Designing a Minibinder for the Toxin RelE

The surface this binder covers on RelE, an addiction module toxin from Verrucomicrobiota, is made of strands and their neighboring loops and helices. It mixes positively charged side chains with hydrophobic ones.

Target sequence: MRLTPAPDRHNLCRVRVIKEKFLREAAPAKSKAGKWLLTWIAVVKNADWRSIRDVRATYPSADPVKVASGRMVTIFNVCGNDFRLITAIHYDKQRLYTLRFMTHADYSKNDWKKEL

Starting binder, 93 residues: NEEEEEALGETPAAFEMKAYDILLDALMMYLERNGIEVEISEELLERLYEAVMKDPRLVRLLRRYRPSDDSEARMEKRYGPVARVLAEYLASQ

Folding the sequences together gives this model.
């Protein structure tokens, strides 16, 4: 028995967004940033991203960066150049972790690289 | 053991990601093997994570996990019993 059909239920290789609530709380839902993030969440949850190449097909400015732990993170530009959304993507398991959301000014300080 | 000491030096964010990843793997493996077809919602995963973080024994177990231990057989041996207990707990809620 199926409870509720999900969009594209015949393709189970969709990305899971971990800590999605973090993003819904990062900005007021009716703000420009909030609306951008809600759209981004919907796009990601329907994506089949196997590498940074696939990510960049949808978000050309996505930027892979290595952080202090040695991990690769992927940075998205939010509302043009206003904010940065920092994620980690485990492509083999189709999982995306929401790590940080900050202004471009705070992002440029690079303090977040030491925390990840 | 050297590998435990190395793992204990990880950043809080790295540990959080590792913990979520392990919990998801263990729970999905348990559900699949028992033929339980339910969706693991973000709310369920968050509640599970919070419960695990309150248990010092589970936290220590998660901190000692190494990526080299990610074979299905080692995951099953180490975390299968935990996943069973957690799934039964959540089913009783």
């Amino acid at each position: 028995m199926r409870l509720t059909p999900a969009p594209d239920r015949h393709n189970l290789c969709r990305v899971r967004v971990i800590k999605e609530k973090f993003l819904r709380e990062a900005a007021p839902a009716k703000s420009k940033a909030g609306k951008w993030l809600l759209t981004w969440i919907a796009v990601v949850k329907n994506a089949d991203w196997r590498s940074i190449r696939d990510v960049r097909a949808t978000y050309p400015s996505a930027d892979p960066v290595k952080v202090a732990s040695g991990r690769m993170v992927t940075i998205f530009n939010v509302c043009g150049n206003d904010f940065r959304l920092i994620t980690a993507i485990h492509y083999d398991k189709q999982r995306l972790y929401t790590l940080r959301f900050m202004t471009h000014a705070d992002y440029s300080k690079n303090d977040w690289k030491k925390e990840l | 053991n050297e590998e435990e000491e190395e793992a204990l030096g990880e950043t809080p964010a790295a540990f959080e990601m590792k913990a979520y990843d392990i919990l998801l793997d263990a729970l999905m493996m348990y559900l699949e093997r028992n033929g339980i077809e339910v969706e693991i919602s973000e709310e369920l995963l968050e509640r599970l994570y919070e419960a695990v973080m309150k248990d010092p024994r589970l936290v220590r177990l998660l901190r000692r996990y190494r990526p080299s231990d990610d074979s299905e057989a080692r995951m099953e041996k180490r975390y299968g019993p935990v996943a069973r207990v957690l799934a039964e707990y959540l089913a009783s809620q």

The binder's second helix lies across this surface, from the target's Lys19 past Tyr97 to Lys93 and Arg95. Every structure and outcome here comes from computation, not from the bench. Each variant is compared with the baseline, the best design up to that point, and substitutions are always in the binder.

1. After Leu24 to Ile and Glu42 to Phe, does the binder hold the target more or less avidly? Result: far less avidly, by prediction. In the baseline, Leu24 rests against the target's Arg16 and Arg95, while Glu42 hydrogen-bonds to the backbone of target Glu20 and Lys21. The variant cannot be placed reliably, so neither substitution can be singled out. Both are dropped.

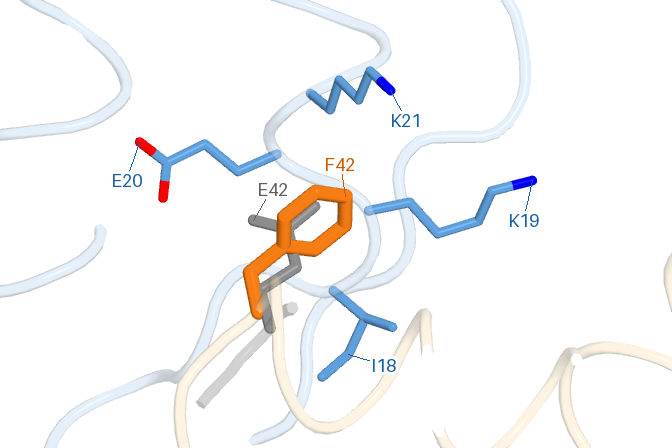
Glu42 to Phe near target Ile18, Lys19, Glu20 and Lys21, with the old side chain gray, the new one orange and target residues blue. Dashes in these pictures mark polar contacts in a single prediction; the text follows the consensus of the predictions, so the two can differ.

2. Does Glu16 to Asp, in helix 2, hurt binding? Result: no, it is predicted to be essentially neutral. The shorter acid stops packing against the target's Lys19 and the pose shifts, but their salt bridge survives. Charge may matter more than reach here. Glu16 stays.

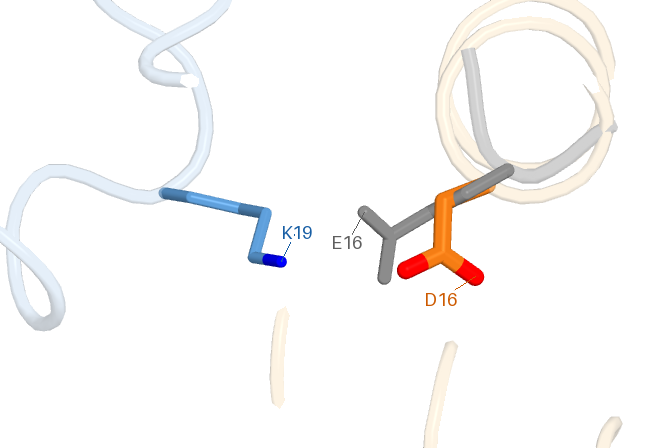
Glu16 to Asp beside target Lys19.

3. Would you estimate that Asp25 to Gln improves, impairs or maintains binding? Result: it likely impairs predicted binding severely. From helix 2, Asp25 forms salt bridges with the target's Lys93 and Arg95, whereas neutral Gln only grazes Arg95. The binder's Asp70 picks up Lys93, apparently without making up the loss. Asp25 stays.

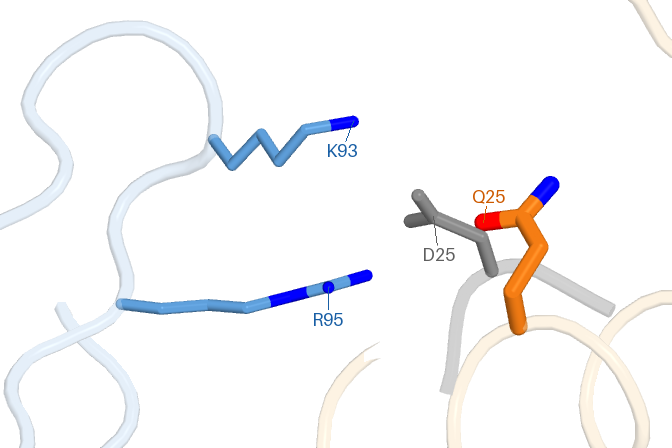
Asp25 to Gln with target Lys93 and Arg95.

4. Is the Leu24 to Tyr variant an improvement on the baseline? Result: no, a large predicted step backward. Tyr still lies against the target's Arg16 and Arg95 and even hydrogen-bonds to Arg16. However, the binder's Asp21 loses its backbone hydrogen bond to Arg95, hinting that the ring disturbs the seating of helix 2. Leu24 stays.

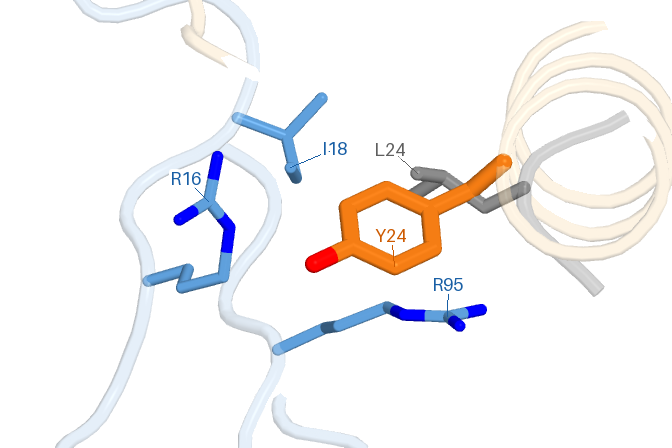
Leu24 to Tyr among target Arg16, Ile18 and Arg95.

5. With Ala14 to Asn and Glu42 to Asp, is binding more or less avid? Result: apparently neither; predicted binding looks unchanged. Ala14 only brushes the target's Arg71, while Asn hydrogen-bonds to it, to Ser69 and to the Leu116 backbone. In helix 3, Asp42 bonds to the target backbone at Lys19 and Glu20 instead of Glu20 and Lys21. Extra hydrogen bonds need not pay, since polar groups must shed water to form them. Neither substitution is kept.

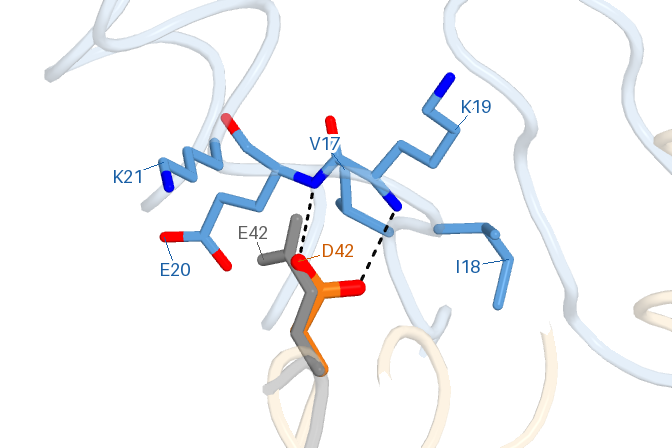
Glu42 to Asp beside the target stretch from Val17 to Lys21.

6. Does binding suffer with Leu24 to Phe? Result: yes, it is predicted to weaken, though less than with Tyr. Phe touches the same two target arginines as Leu, but the pose moves and the binder's Asp21 again loses its backbone bond to target Arg95. Aromatic bulk seems a poor fit even without a hydroxyl. Leu24 stays.

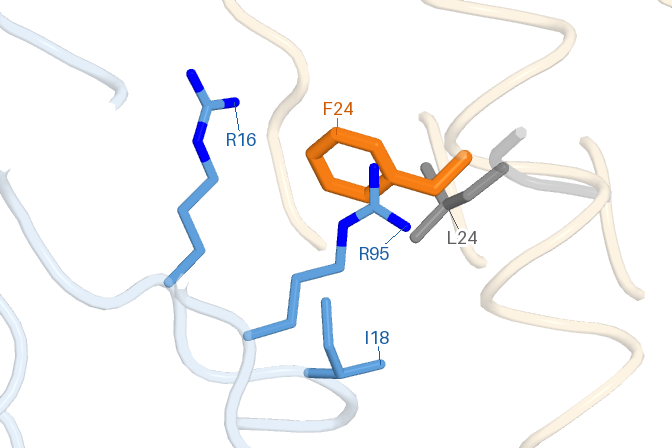
Leu24 to Phe among target Arg16, Ile18 and Arg95.

7. Should Glu46 to Asp, in helix 3, improve, impair or maintain binding? Result: it likely maintains predicted binding. Glu46 has no lasting contact, whereas Asp leans on the target's Lys21. The binder's Glu50 gains a salt bridge to that lysine, but its Glu42 loses a hydrogen bond to the target's Glu20 backbone. These changes may cancel, and Glu46 stays.

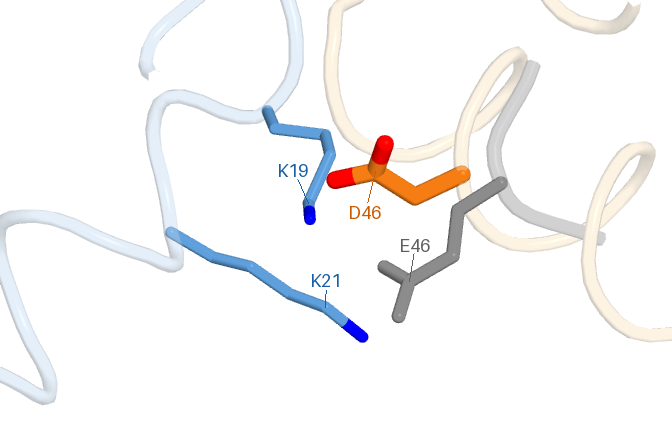
Glu46 to Asp near target Lys19 and Lys21.

8. Does the Ile40 to Ala variant improve on the baseline? Result: no, the two are predicted to be roughly equal. This loop residue hydrogen-bonds to the target's Arg16 through its own backbone, which Ala does too. That probably explains why trimming the side chain matters little. Ile40 stays.

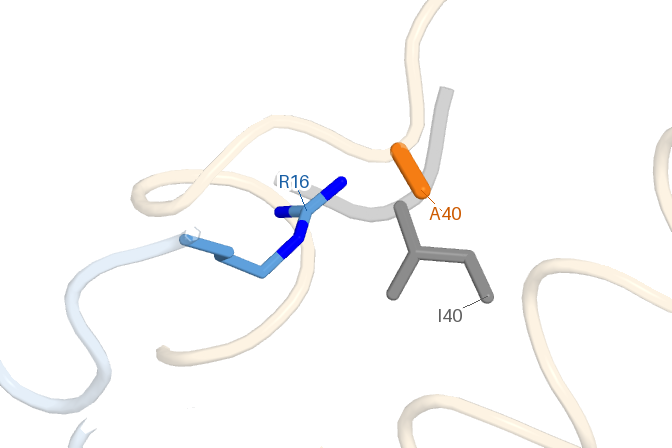
Ile40 to Ala beside target Arg16.

9. After Ala13 to Gly and Tyr20 to Trp, both in helix 2, is binding more or less avid? Result: far less avid, the prediction suggests. Ala13 normally touches the target's Leu116, and Tyr20 nestles against its Ile18 and Lys19. No dependable binding arrangement emerges for the variant. Gly could loosen the helix or Trp could crowd the interface, but the pair cannot be separated. Both are dropped.

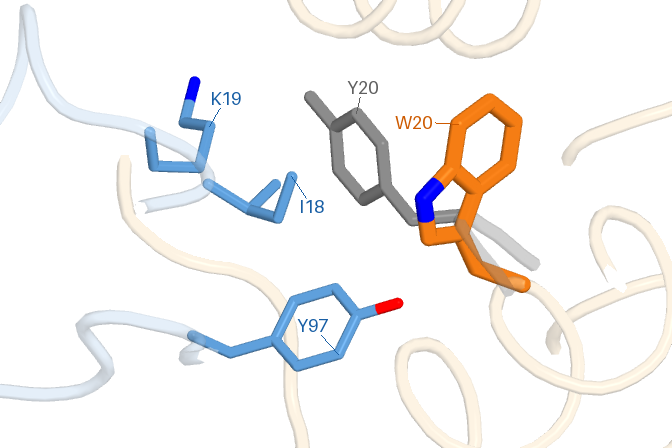
Tyr20 to Trp near target Ile18, Lys19 and Tyr97.

10. Does Leu86 to Ile, in helix 5, hurt binding? Result: no, it is predicted to help. Neither side chain makes sustained contact with the target. Elsewhere, the binder's Glu37 pairs backbones with target Ala6, while its Tyr89 and Gln93 engage target Met1. Altered packing within the binder might be responsible, but the contacts do not show how. Ile86 joins the baseline.

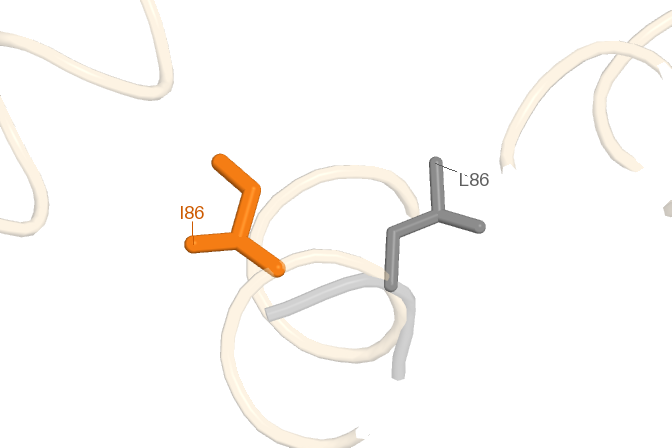
Leu86 to Ile, with no target residue near enough to draw.

11. Would you expect Ala14 to Gln with Asp25 to Gln to improve, impair or maintain binding? Result: the pair likely impairs predicted binding greatly. Gln14 gains a hydrogen bond to the target's Ser69, but Gln25 gives up the salt bridges to target Lys93 and Arg95. Because Gln25 alone was very costly in variant 3, it is the likelier cause. Neither is kept.

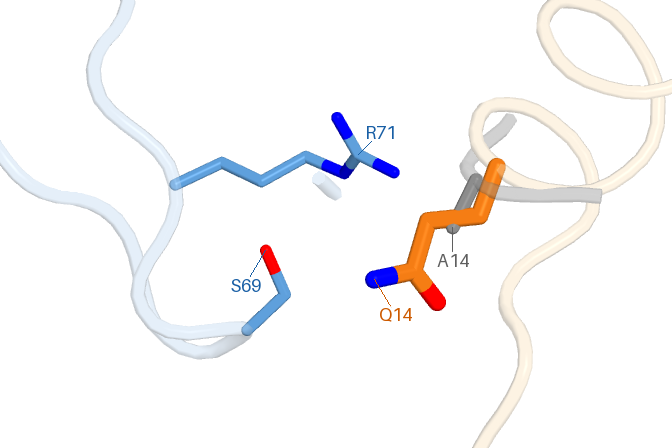
Ala14 to Gln beside target Ser69 and Arg71.

12. With Ile86 in place, is Leu24 to Tyr an improvement on the baseline? Result: no, it is a large predicted setback. Tyr hydrogen-bonds to the target's Arg16 and now packs against its Ile18 and Arg95. New contacts appear at target Arg9 and His10, but the binder's Ile40 stops packing on Arg16 and its Gln93 loses the bond to Met1. The ring again seems to unsettle the fit, so Leu24 stays.

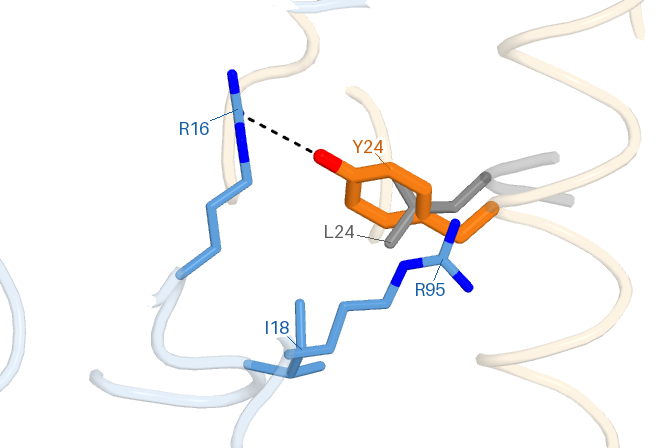
Leu24 to Tyr in the Ile86 baseline, among target Arg16, Ile18 and Arg95.

13. After Asp25 to Phe, does the binder bind more or less avidly? Result: much less avidly, as modelled. Both salt bridges, to the target's Lys93 and Arg95, vanish, and Phe finds no stable partner. The binder shifts, also losing its backbone pairing with target Ala6. As with Gln, the missing negative charge is the probable reason. Asp25 stays.

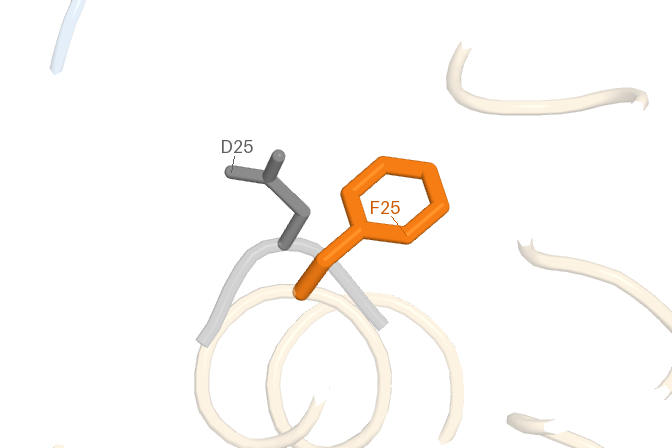
Asp25 to Phe, with the old binder laid onto the new pose and no target residue near enough to draw.

14. Do Asp21 to Met and Glu37 to Gln hurt binding? Result: yes, predicted binding suffers badly. In the baseline, Asp21 forms a salt bridge with the target's Arg95 and hydrogen bonds with its His90 and Tyr97, a network that a Met side chain cannot reproduce. Glu37, in a loop, meets target Ala6 through backbone atoms that Gln shares. This points toward Met21, but the variant has no trustworthy pose and neither substitution is tested alone. Both are dropped.

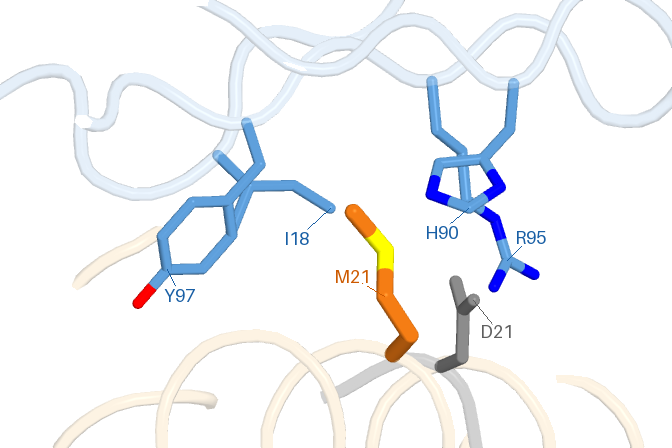
Asp21 to Met among target Ile18, His90, Arg95 and Tyr97.

15. Is Asp70 to Lys likely to improve, impair or maintain binding? Result: it likely maintains predicted binding. Neither residue at this loop position holds on to the target, which may be why reversing the charge is tolerated. Asp70 stays.

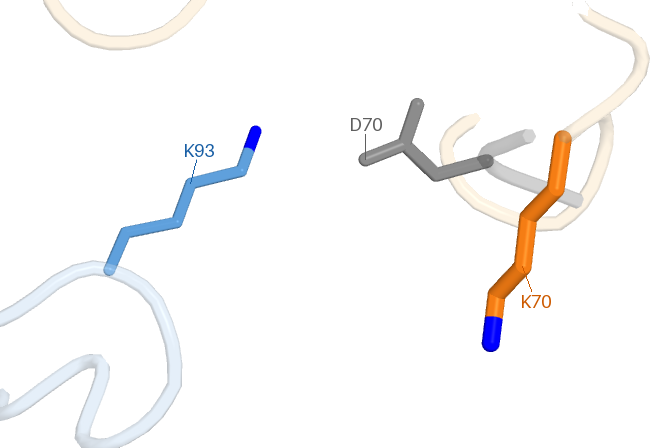
Asp70 to Lys near target Lys93.

16. Is the variant with Met28 to Glu and Glu42 to Ser an improvement on the baseline? Result: yes, a predicted improvement. Met28, in helix 2, only skims the target's Arg95, whereas Glu forms a salt bridge with it. Ser42 keeps a hydrogen bond to the target's Glu20 backbone without placing a negative charge beside that acid. The binder's Glu46 also gains bonds to the target backbone at Glu20 and Lys21. Added attraction and relieved repulsion may both contribute, though their shares are unknown. Both substitutions are carried forward.

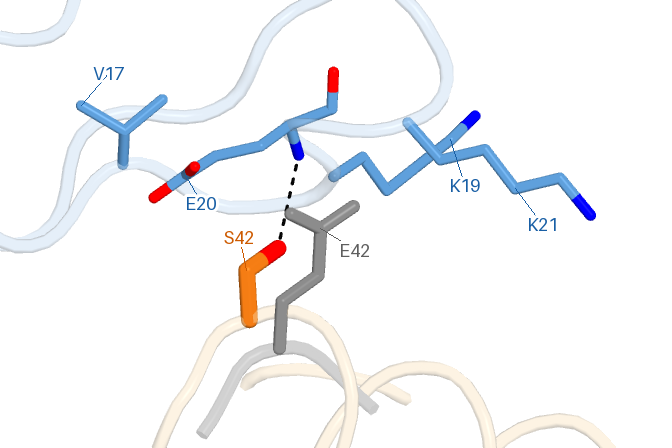
Glu42 to Ser beside target Val17, Lys19, Glu20 and Lys21.

The best design overall combines Met28 to Glu, Glu42 to Ser and Leu86 to Ile. It is predicted to bind far better than the starting design, with a confidently modelled interface.

Final binder: NEEEEEALGETPAAFEMKAYDILLDALEMYLERNGIEVEISSELLERLYEAVMKDPRLVRLLRRYRPSDDSEARMEKRYGPVARVIAEYLASQ

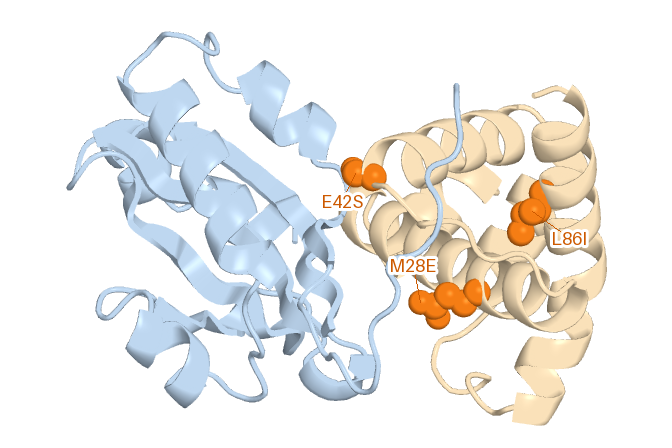
The final complex, with the target pale blue, the binder pale orange and the side chains that differ from the start as orange spheres.

For this target, the predictions favor an acidic face on binder helix 2. Asp25 has the clearest support, bridging to target Lys93 and Arg95, and Asp21 and Glu28 also engage Arg95. At binder position 16, either acid pairs with target Lys19. Leu fits best of the residues tried at position 24, while the binder's Met17 and Tyr20 supply packing around target Tyr97 and Ile18, respectively.

Beyond that helix, the favored design uses the backbone of binder residues 37, 39 and 40 to bond with target Ala6, Thr4 and Arg16. It has a small, uncharged polar residue at position 42, although that choice is never tested alone, and Ile at position 86, which seems to act indirectly. The predictions argue against removing the charge at binder position 25 or placing Phe or Tyr at 24, and they suggest caution about replacing Asp21 or enlarging residues 20 and 42.